Biochemist: The target is FbpC, the Fe(3+) ions import ATP-binding protein: MINKLEICGLTKRFGEKTLFEDLDLTLAEPAVLWAPSGWGKTTLLRILMGLEVPDSGTVQGVGRVGAVFQEDRLCPQLTAVQNVELVLPEGKTQYKTQIVSDFQRFGYDKQALALPARKLSGGQKRRAALLRALWAGCDTLLLDEPFTGMDPETMKKAAALLKERRGERAVLLATHDREAIRELGWRVIDLT

The starting minibinder is: MKRKMAMKFIDKLIKFVPGGLPLEDLEFNMTLWMLIHGYTPEERKEYLEILKKRFEEEIKRLQ

Predicted structure:
């Protein structure tokens, strides 16, 4: 099969500090990015999104991106479901029942479903940001610590739903959570 | 066609300005939407400039 994501010779520096140099990476299957604190995992994901310019090297095969950033930045006046609907193609209301079901699987009760995003807990906001990315009509999912703030039971539900909803899309997920890595069972790209 | 879609989404985001959504969050949501819909970096820069101008106009209108 053709590899979906290809990184060749990627180098990034900030001033005198080199975050990574001559990085080669090919991704055809979902993978977890594992690297030391301060290695530059978030910067790497931002380069793949086209939000940060590398000093050298190339990136191919990313396409359209569904993303979870370090910040959730939901539209605070909208409910969690409405935040997901905001990024769907116009006129796609037929998915609302499925989206609601996904949130209920994430442990949203009726009260949480009715709240505007500004009133959600940090963990609830994180779940909404993850589902927003998963429901996006994209080619690649780039997920930066998507399980942050989740208790173990919620994280297991999030991992299961992520595996179910990603479909055939490429996934690169950065995390330092060893239990999340175990739950996903994906290839680990160890950059230590 | 991509321009029409982008301008419609900018219009949606601007509706949140009276409710206190800051420019940074509008820019974040616009960027996310453009990544999902496959806009180029050059296109994204253009529409973020438009979004910023619209935000500034809306802030002035509310004063």
């Amino acid at each position: 099969m053709i590899n979906k994501l290809e990184i060749c010779g990627l180098t990034k520096r900030f001033g005198e500090k080199t975050l990574f140099e001559d990085l080669d990476l090919t991704l055809a299957e979902p993978a977890v990015l594992w690297a030391p604190s301060g290695w530059g995992k978030t910067t790497l994901l931002r380069i793949l999104m086209g939000l940060e310019v590398p000093d050298s090297g190339t990136v191919q095969g990313v396409g359209r991106v569904g993303a979870v950033f370090q910040e959730d930045r939901l539209c605070p006046q909208l409910t969690a479901v409405q935040n997901v609907e905001l990024v769907l193609p116009e006129g796609k209301t037929q998915y609302k029942t499925q989206i609601v079901s996904d949130f209920q699987r994430f442990g949203y009760d009726k009260q949480a479903l009715a709240l505007p995003a500004r009133k959600l807990s940090g963990g609830q906001k994180r779940r909404a940001a993850l589902l927003r990315a998963l429901w996006a009509g994209c080619d690649t999912l780039l997920l930066d610590e998507p399980f942050t703030g989740m208790d173990p039971e919620t994280m297991k539900k999030a991992a299961a739903l992520l595996k179910e909803r990603r479909g055939e899309r490429a996934v690169l997920l950065a995390t330092h959570d060893r239990e999340a890595i175990r739950e996903l069972g994906w290839r680990v790209i160890d950059l230590t | 066609m991509k321009r029409k879609m982008a301008m419609k989404f900018i219009d949606k985001l601007i509706k949140f300005v009276p409710g206190g959504l800051p420019l940074e969050d509008l820019e974040f949501n616009m960027t996310l939407w453009m990544l999902i819909h496959g806009y180029t970096p050059e296109e994204r820069k253009e529409y973020l400039e438009i979004l910023k101008k619209r935000f500034e106009e809306e802030i002035k209108r509310l004063q």

How does it sit?

Structural biologist: Its second helix lies across the target's Met49, Phe69, Arg73 and Val87, making backbone hydrogen bonds with Val65. Its first helix and the following loop cover target residues Cys75 to Leu78 and Leu86, while its third helix reaches Gly50. All structures and binding changes here are computed predictions, not observations. Each trial starts from the incumbent, the best design so far, and is judged against it.

Biochemist: Is the binder predicted to bind more strongly with histidine 37 swapped to asparagine?

Structural biologist: His37 grazes the target's Arg64 and Val87. No, binding appears comparable, so the incumbent stays. Asn37 brushes only Arg64, and binder Thr31 loses its contact with target Leu51.

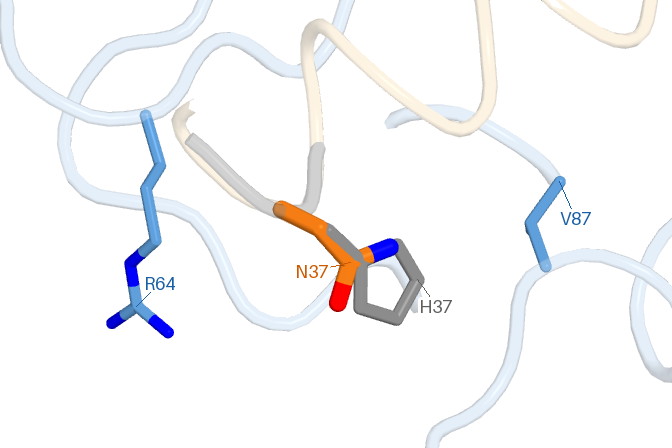
Histidine 37 (gray) to asparagine (orange), with target Arg64 and Val87 in blue. The close-ups each come from a single predicted structure, whose polar contacts are dashed; the text goes by what most predictions agree on, which may be fewer bonds.

Biochemist: Could leucine 35 to tyrosine give a tighter hold?

Structural biologist: Leu35 rests against target Met49 and bonds backbone to backbone with Val65. No, the predicted hold is far looser. No reliable placement emerges; perhaps the ring is too bulky here.

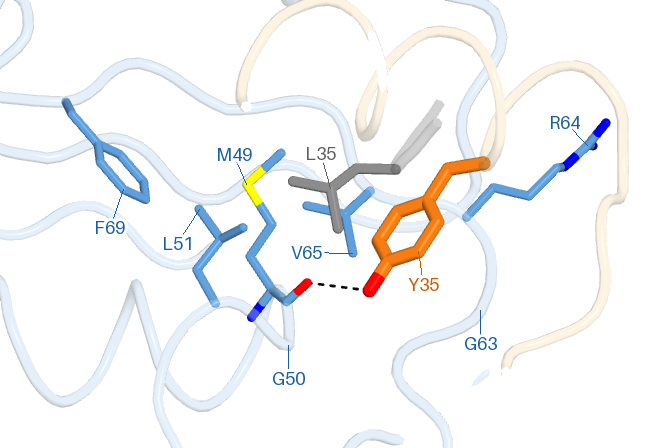
Leucine 35 to tyrosine, near target Met49, Val65 and Phe69.

Biochemist: What's the verdict on lysine 8 to serine, leucine 35 to phenylalanine and isoleucine 36 to leucine?

Structural biologist: Lys8 forms a salt bridge with target Glu90, Leu35 meets Met49, and Ile36 covers Val87 and Ala136. Unfavourable, with much weaker predicted binding. The pose is uncertain. A ring at 35 is again a suspect, but any of these swaps could contribute.

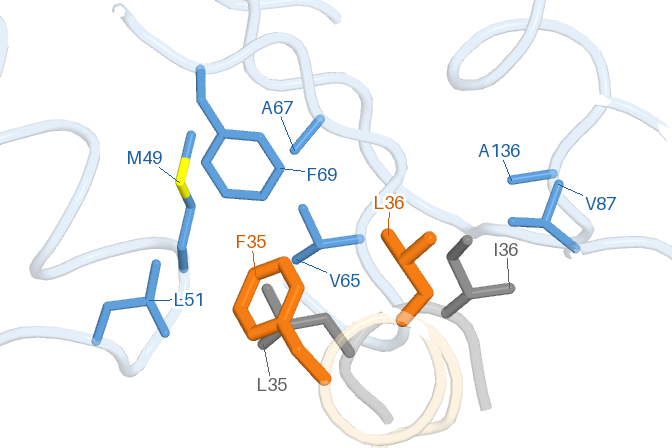
Leucine 35 to phenylalanine and isoleucine 36 to leucine, near target Met49, Val87 and Ala136.

Biochemist: Is phenylalanine 28 to glutamate worth synthesizing for tighter binding?

Structural biologist: Phe28 lies against target Phe69 and Arg73. No, it's predicted to bind worse. There's no dependable pose, though a possible charge pair with Arg73 presumably cannot replace the ring's packing.

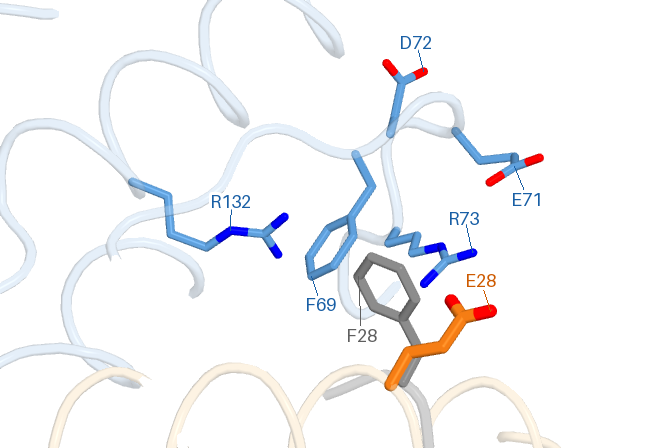
Phenylalanine 28 to glutamate, near target Phe69 and Arg73.

Biochemist: Is the histidine 37 to tyrosine variant predicted to bind more strongly?

Structural biologist: His37 still only skims target Arg64 and Val87. Yes, modelled binding is stronger, and this becomes the incumbent. Tyr37 hydrogen-bonds to Val87's backbone, probably because it reaches farther than histidine or asparagine.

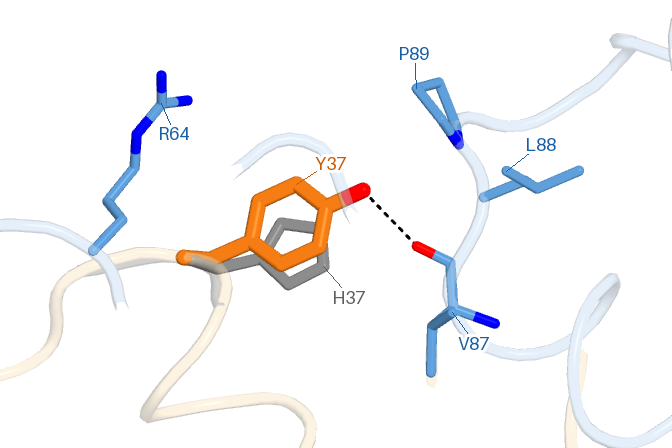
Histidine 37 to tyrosine, near target Arg64 and Val87.

Biochemist: Could asparagine 29 to leucine tighten the hold?

Structural biologist: In the incumbent, Asn29 lightly touches target Cys75, Leu86 and Arg132. Yes, a tighter hold is predicted, and the swap is kept. Leu29 settles against Cys75, suggesting this spot suits a nonpolar side chain.

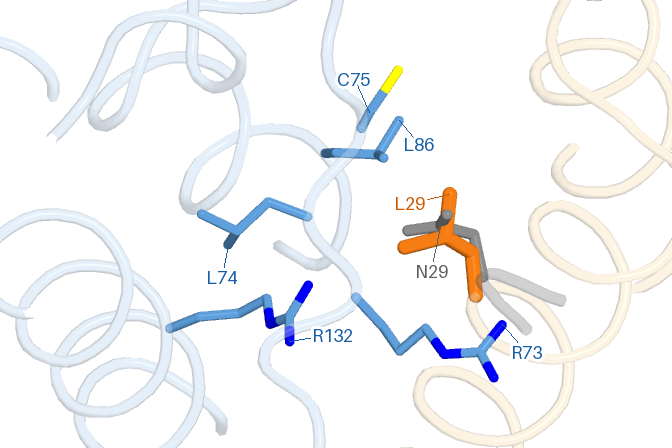
Asparagine 29 to leucine, near target Cys75, Leu86 and Arg132.

Biochemist: What's the verdict on phenylalanine 16 to leucine?

Structural biologist: Phe16 covers target Cys75, Gln77, Leu78 and Leu86. Neutral: predicted binding is about the same, so Phe16 stays. Leu16 meets Gln77 and Leu78, with a backbone hydrogen bond to Gln77, while binder Leu35 gains target Leu51. A smaller hydrophobic group apparently suffices.

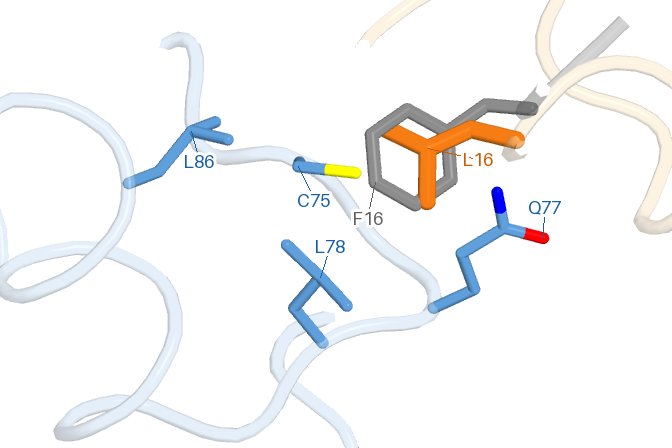
Phenylalanine 16 to leucine, near target Gln77 and Leu78.

Biochemist: Is leucine 21 to lysine worth making?

Structural biologist: Leu21, in the binder's loop, leans on target Pro76. No, expected binding is far worse. The binder cannot be placed reliably; a charged group may be a poor partner for proline's nonpolar ring.

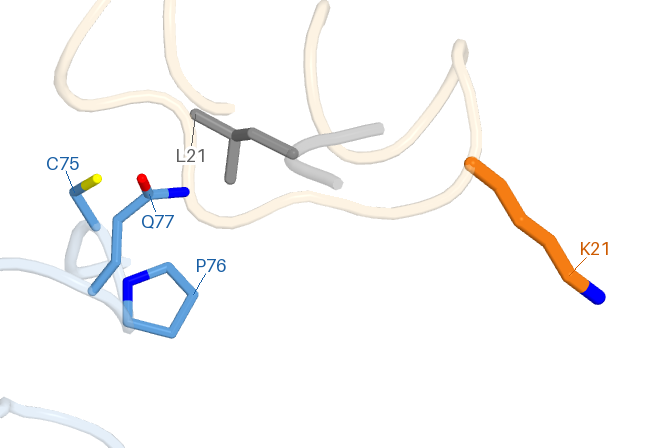
Leucine 21 to lysine, laid onto the earlier design's pose, near target Pro76.

Biochemist: Should isoleucine 36 to asparagine strengthen binding?

Structural biologist: Ile36 contacts target Val87 and Ala136, and its backbone bonds to Val65. No, computed binding is comparable, and the incumbent stands. Asn36 trades that packing for another hydrogen bond to Val65's backbone. Binder Gly19 gains a bond to Gln77, while Phe16 loses Leu86 and Tyr37 its bond to Val87. Gains and losses may cancel.

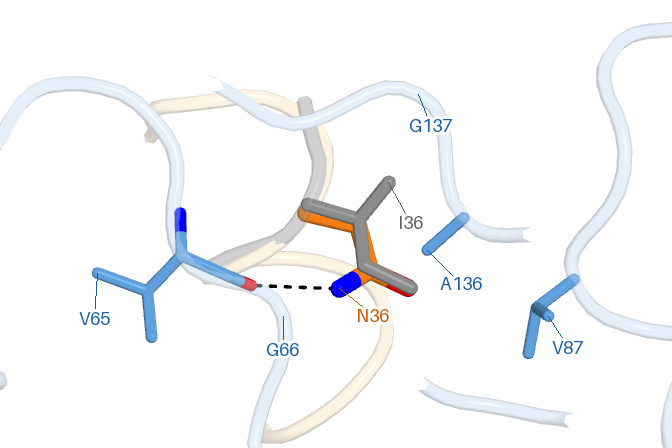
Isoleucine 36 to asparagine, near target Val65, Val87 and Ala136.

Biochemist: Could lysine 4 to glutamate, methionine 30 to phenylalanine and leucine 32 to valine give a tighter hold?

Structural biologist: Only Leu32 has steady target contacts, with Phe69 and Arg132. Yes, the modelled hold tightens, and all three carry forward. Val32 keeps both partners; Glu4 and Phe30 have no lasting ones. Binder Leu29 gains target Leu74 and Gly19 bonds to Gln77, while Lys12 and Phe16 leave Leu86. The binder may sit a little differently, but no single swap can take the credit.

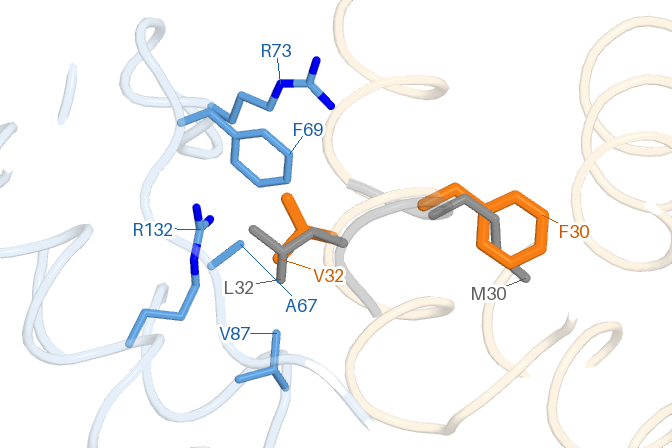
Leucine 32 to valine and methionine 30 to phenylalanine, with target Phe69 and Arg132.

Biochemist: What's the verdict on phenylalanine 9 to tyrosine, lysine 12 to arginine and leucine 35 to isoleucine?

Structural biologist: Phe9 touches target Leu86, Lys12 has no steady partner, and Leu35 now nestles among Met49, Val65 and Phe69. Unfavourable: predicted binding falls sharply. No trustworthy pose results. Isoleucine's branching may fit poorly, though the other swaps could be responsible.

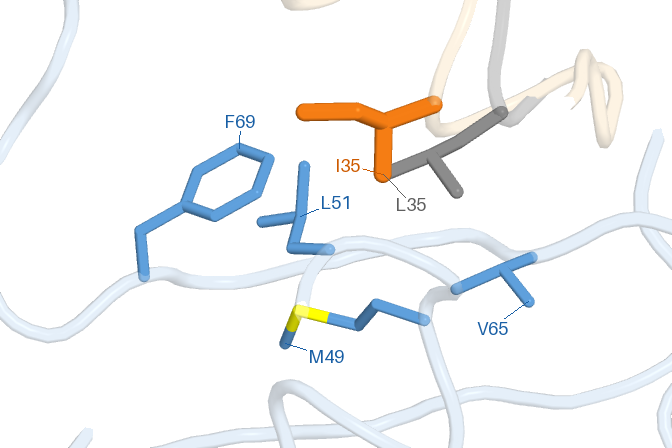
Leucine 35 to isoleucine, near target Met49, Val65 and Phe69.

Biochemist: Is phenylalanine 16 to arginine worth synthesizing?

Structural biologist: Phe16 lies on target Cys75, Gln77 and Leu78, with a backbone hydrogen bond to Gln77. No, it's predicted to bind far worse. Arg16 keeps those contacts, so they don't explain the drop. Since leucine is tolerated, partly burying a charge may be the cost.

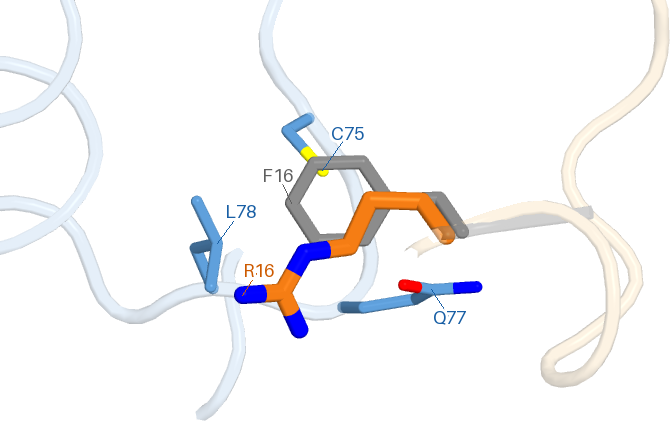
Phenylalanine 16 to arginine, near target Cys75, Gln77 and Leu78.

Biochemist: Is stronger binding predicted with phenylalanine 16 to alanine, phenylalanine 28 to arginine and proline 41 to asparagine?

Structural biologist: Phe16 covers that same patch, Phe28 rests on target Arg73, and Pro41 grazes Gly50. No, predicted binding is far weaker. The pose is unresolved. Losing both rings and putting a positive charge near Arg73 are plausible causes, but inseparable here.

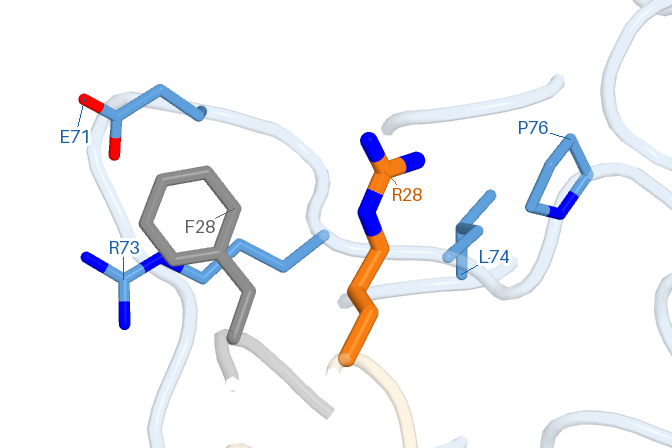
Phenylalanine 28 to arginine, near target Glu71 and Arg73.

Biochemist: Could valine 32 to leucine, tyrosine 37 to histidine and arginine 44 to methionine tighten the hold?

Structural biologist: Val32 meets target Phe69 and Arg132. Tyr37 bonds to the target's backbone at Val87, and Arg44 at Met49 and Gly50. No, the computed hold is looser. Leu32 keeps its partners, but His37 and Met44 make only glancing contacts, and binder Leu35 loses Phe69. The missing hydrogen bonds probably matter.

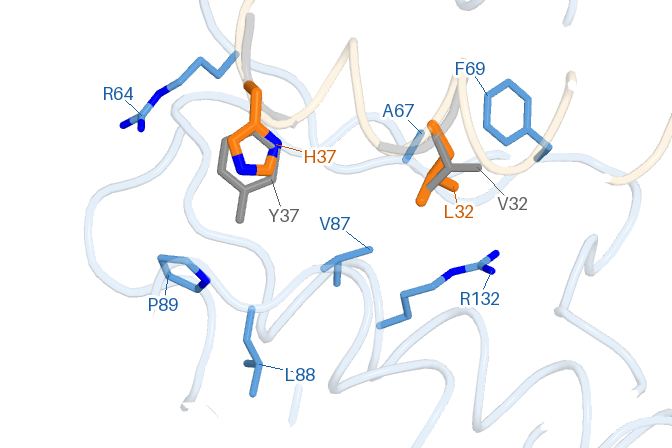
Valine 32 to leucine and tyrosine 37 to histidine, near target Phe69, Val87 and Arg132.

Biochemist: What's the verdict on leucine 21 to isoleucine, leucine 29 to phenylalanine and tyrosine 37 to histidine?

Structural biologist: Leu21 touches target Pro76, Leu29 meets Leu74 and Cys75, and Tyr37 bonds to Val87. Unfavourable, with far weaker binding expected. Phe29 adds Arg73, but Ile21 merely brushes Gln77, and His37 just reaches Arg64. The losses may outweigh the added packing.

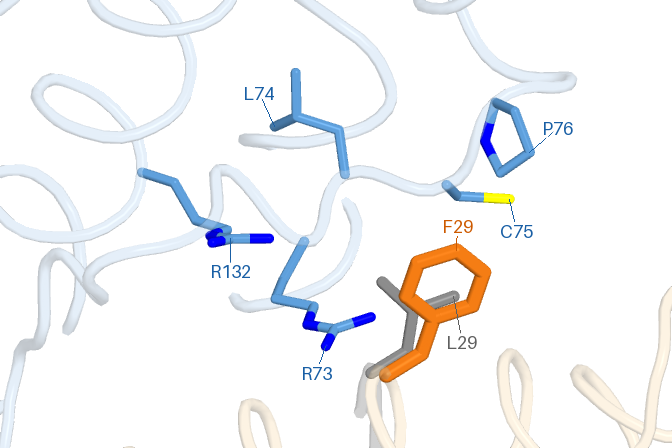
Leucine 29 to phenylalanine, near target Arg73, Leu74 and Cys75.

Biochemist: Is glycine 20 to tyrosine worth making?

Structural biologist: Gly20 only skims target Gln77. No, predicted binding is much worse. Tyr20 skims it too, so contacts offer no explanation. The loop may need a backbone shape that glycine adopts easily.

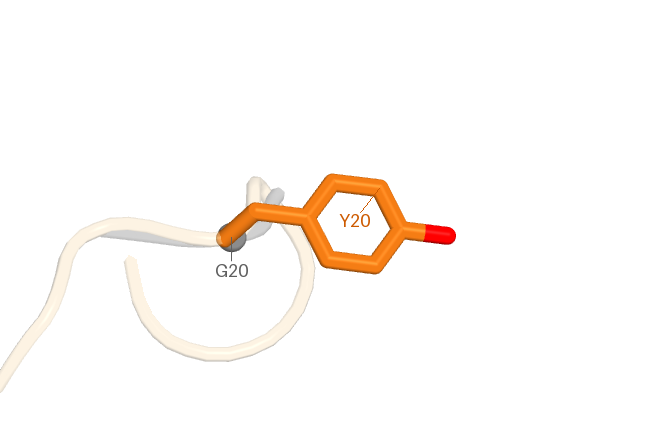
Glycine 20 to tyrosine, with no target residue close enough to draw.

Biochemist: Which design comes out best?

Structural biologist: The one carrying Glu4, Leu29, Phe30, Val32 and Tyr37. Its interface is confidently modelled, and it's predicted to bind far better than the start: MKREMAMKFIDKLIKFVPGGLPLEDLEFLFTVWMLIYGYTPEERKEYLEILKKRFEEEIKRLQ

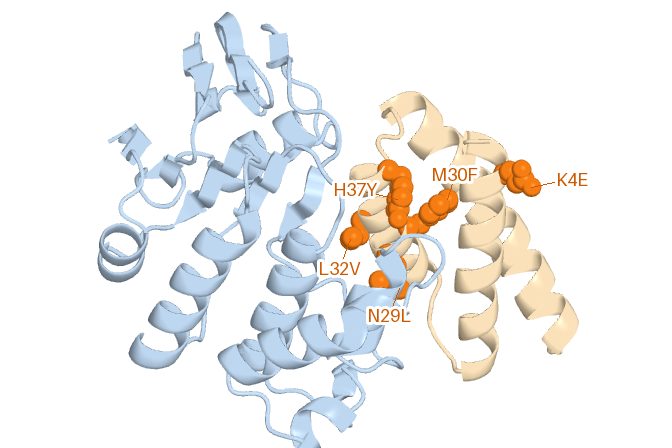
The final complex, with the target pale blue, the binder pale orange and changed side chains as orange spheres.

Biochemist: So what does this target want from a binder?

Structural biologist: The predictions favour a nonpolar face edged with hydrogen bonds to the target's backbone. On the binder's second helix, that means Phe28 against target Arg73, Leu29 against Leu74 and Cys75, an aliphatic residue at 32 against Phe69 and Arg132, and Leu35 among Met49, Val65 and Phe69. Position 36 accepts isoleucine or asparagine, both keeping the backbone bond to Val65. Binder Tyr37 and Arg44 supply long hydrogen-bonding side chains, while Phe9, phenylalanine or leucine at 16, and Leu21 cover target Leu86, Leu78 and Pro76 respectively.

They disfavour the charges tried at 16, 21 and 28, and tyrosine in place of Gly20. Every variant replacing Leu35 also fares far worse, although only tyrosine is tested alone.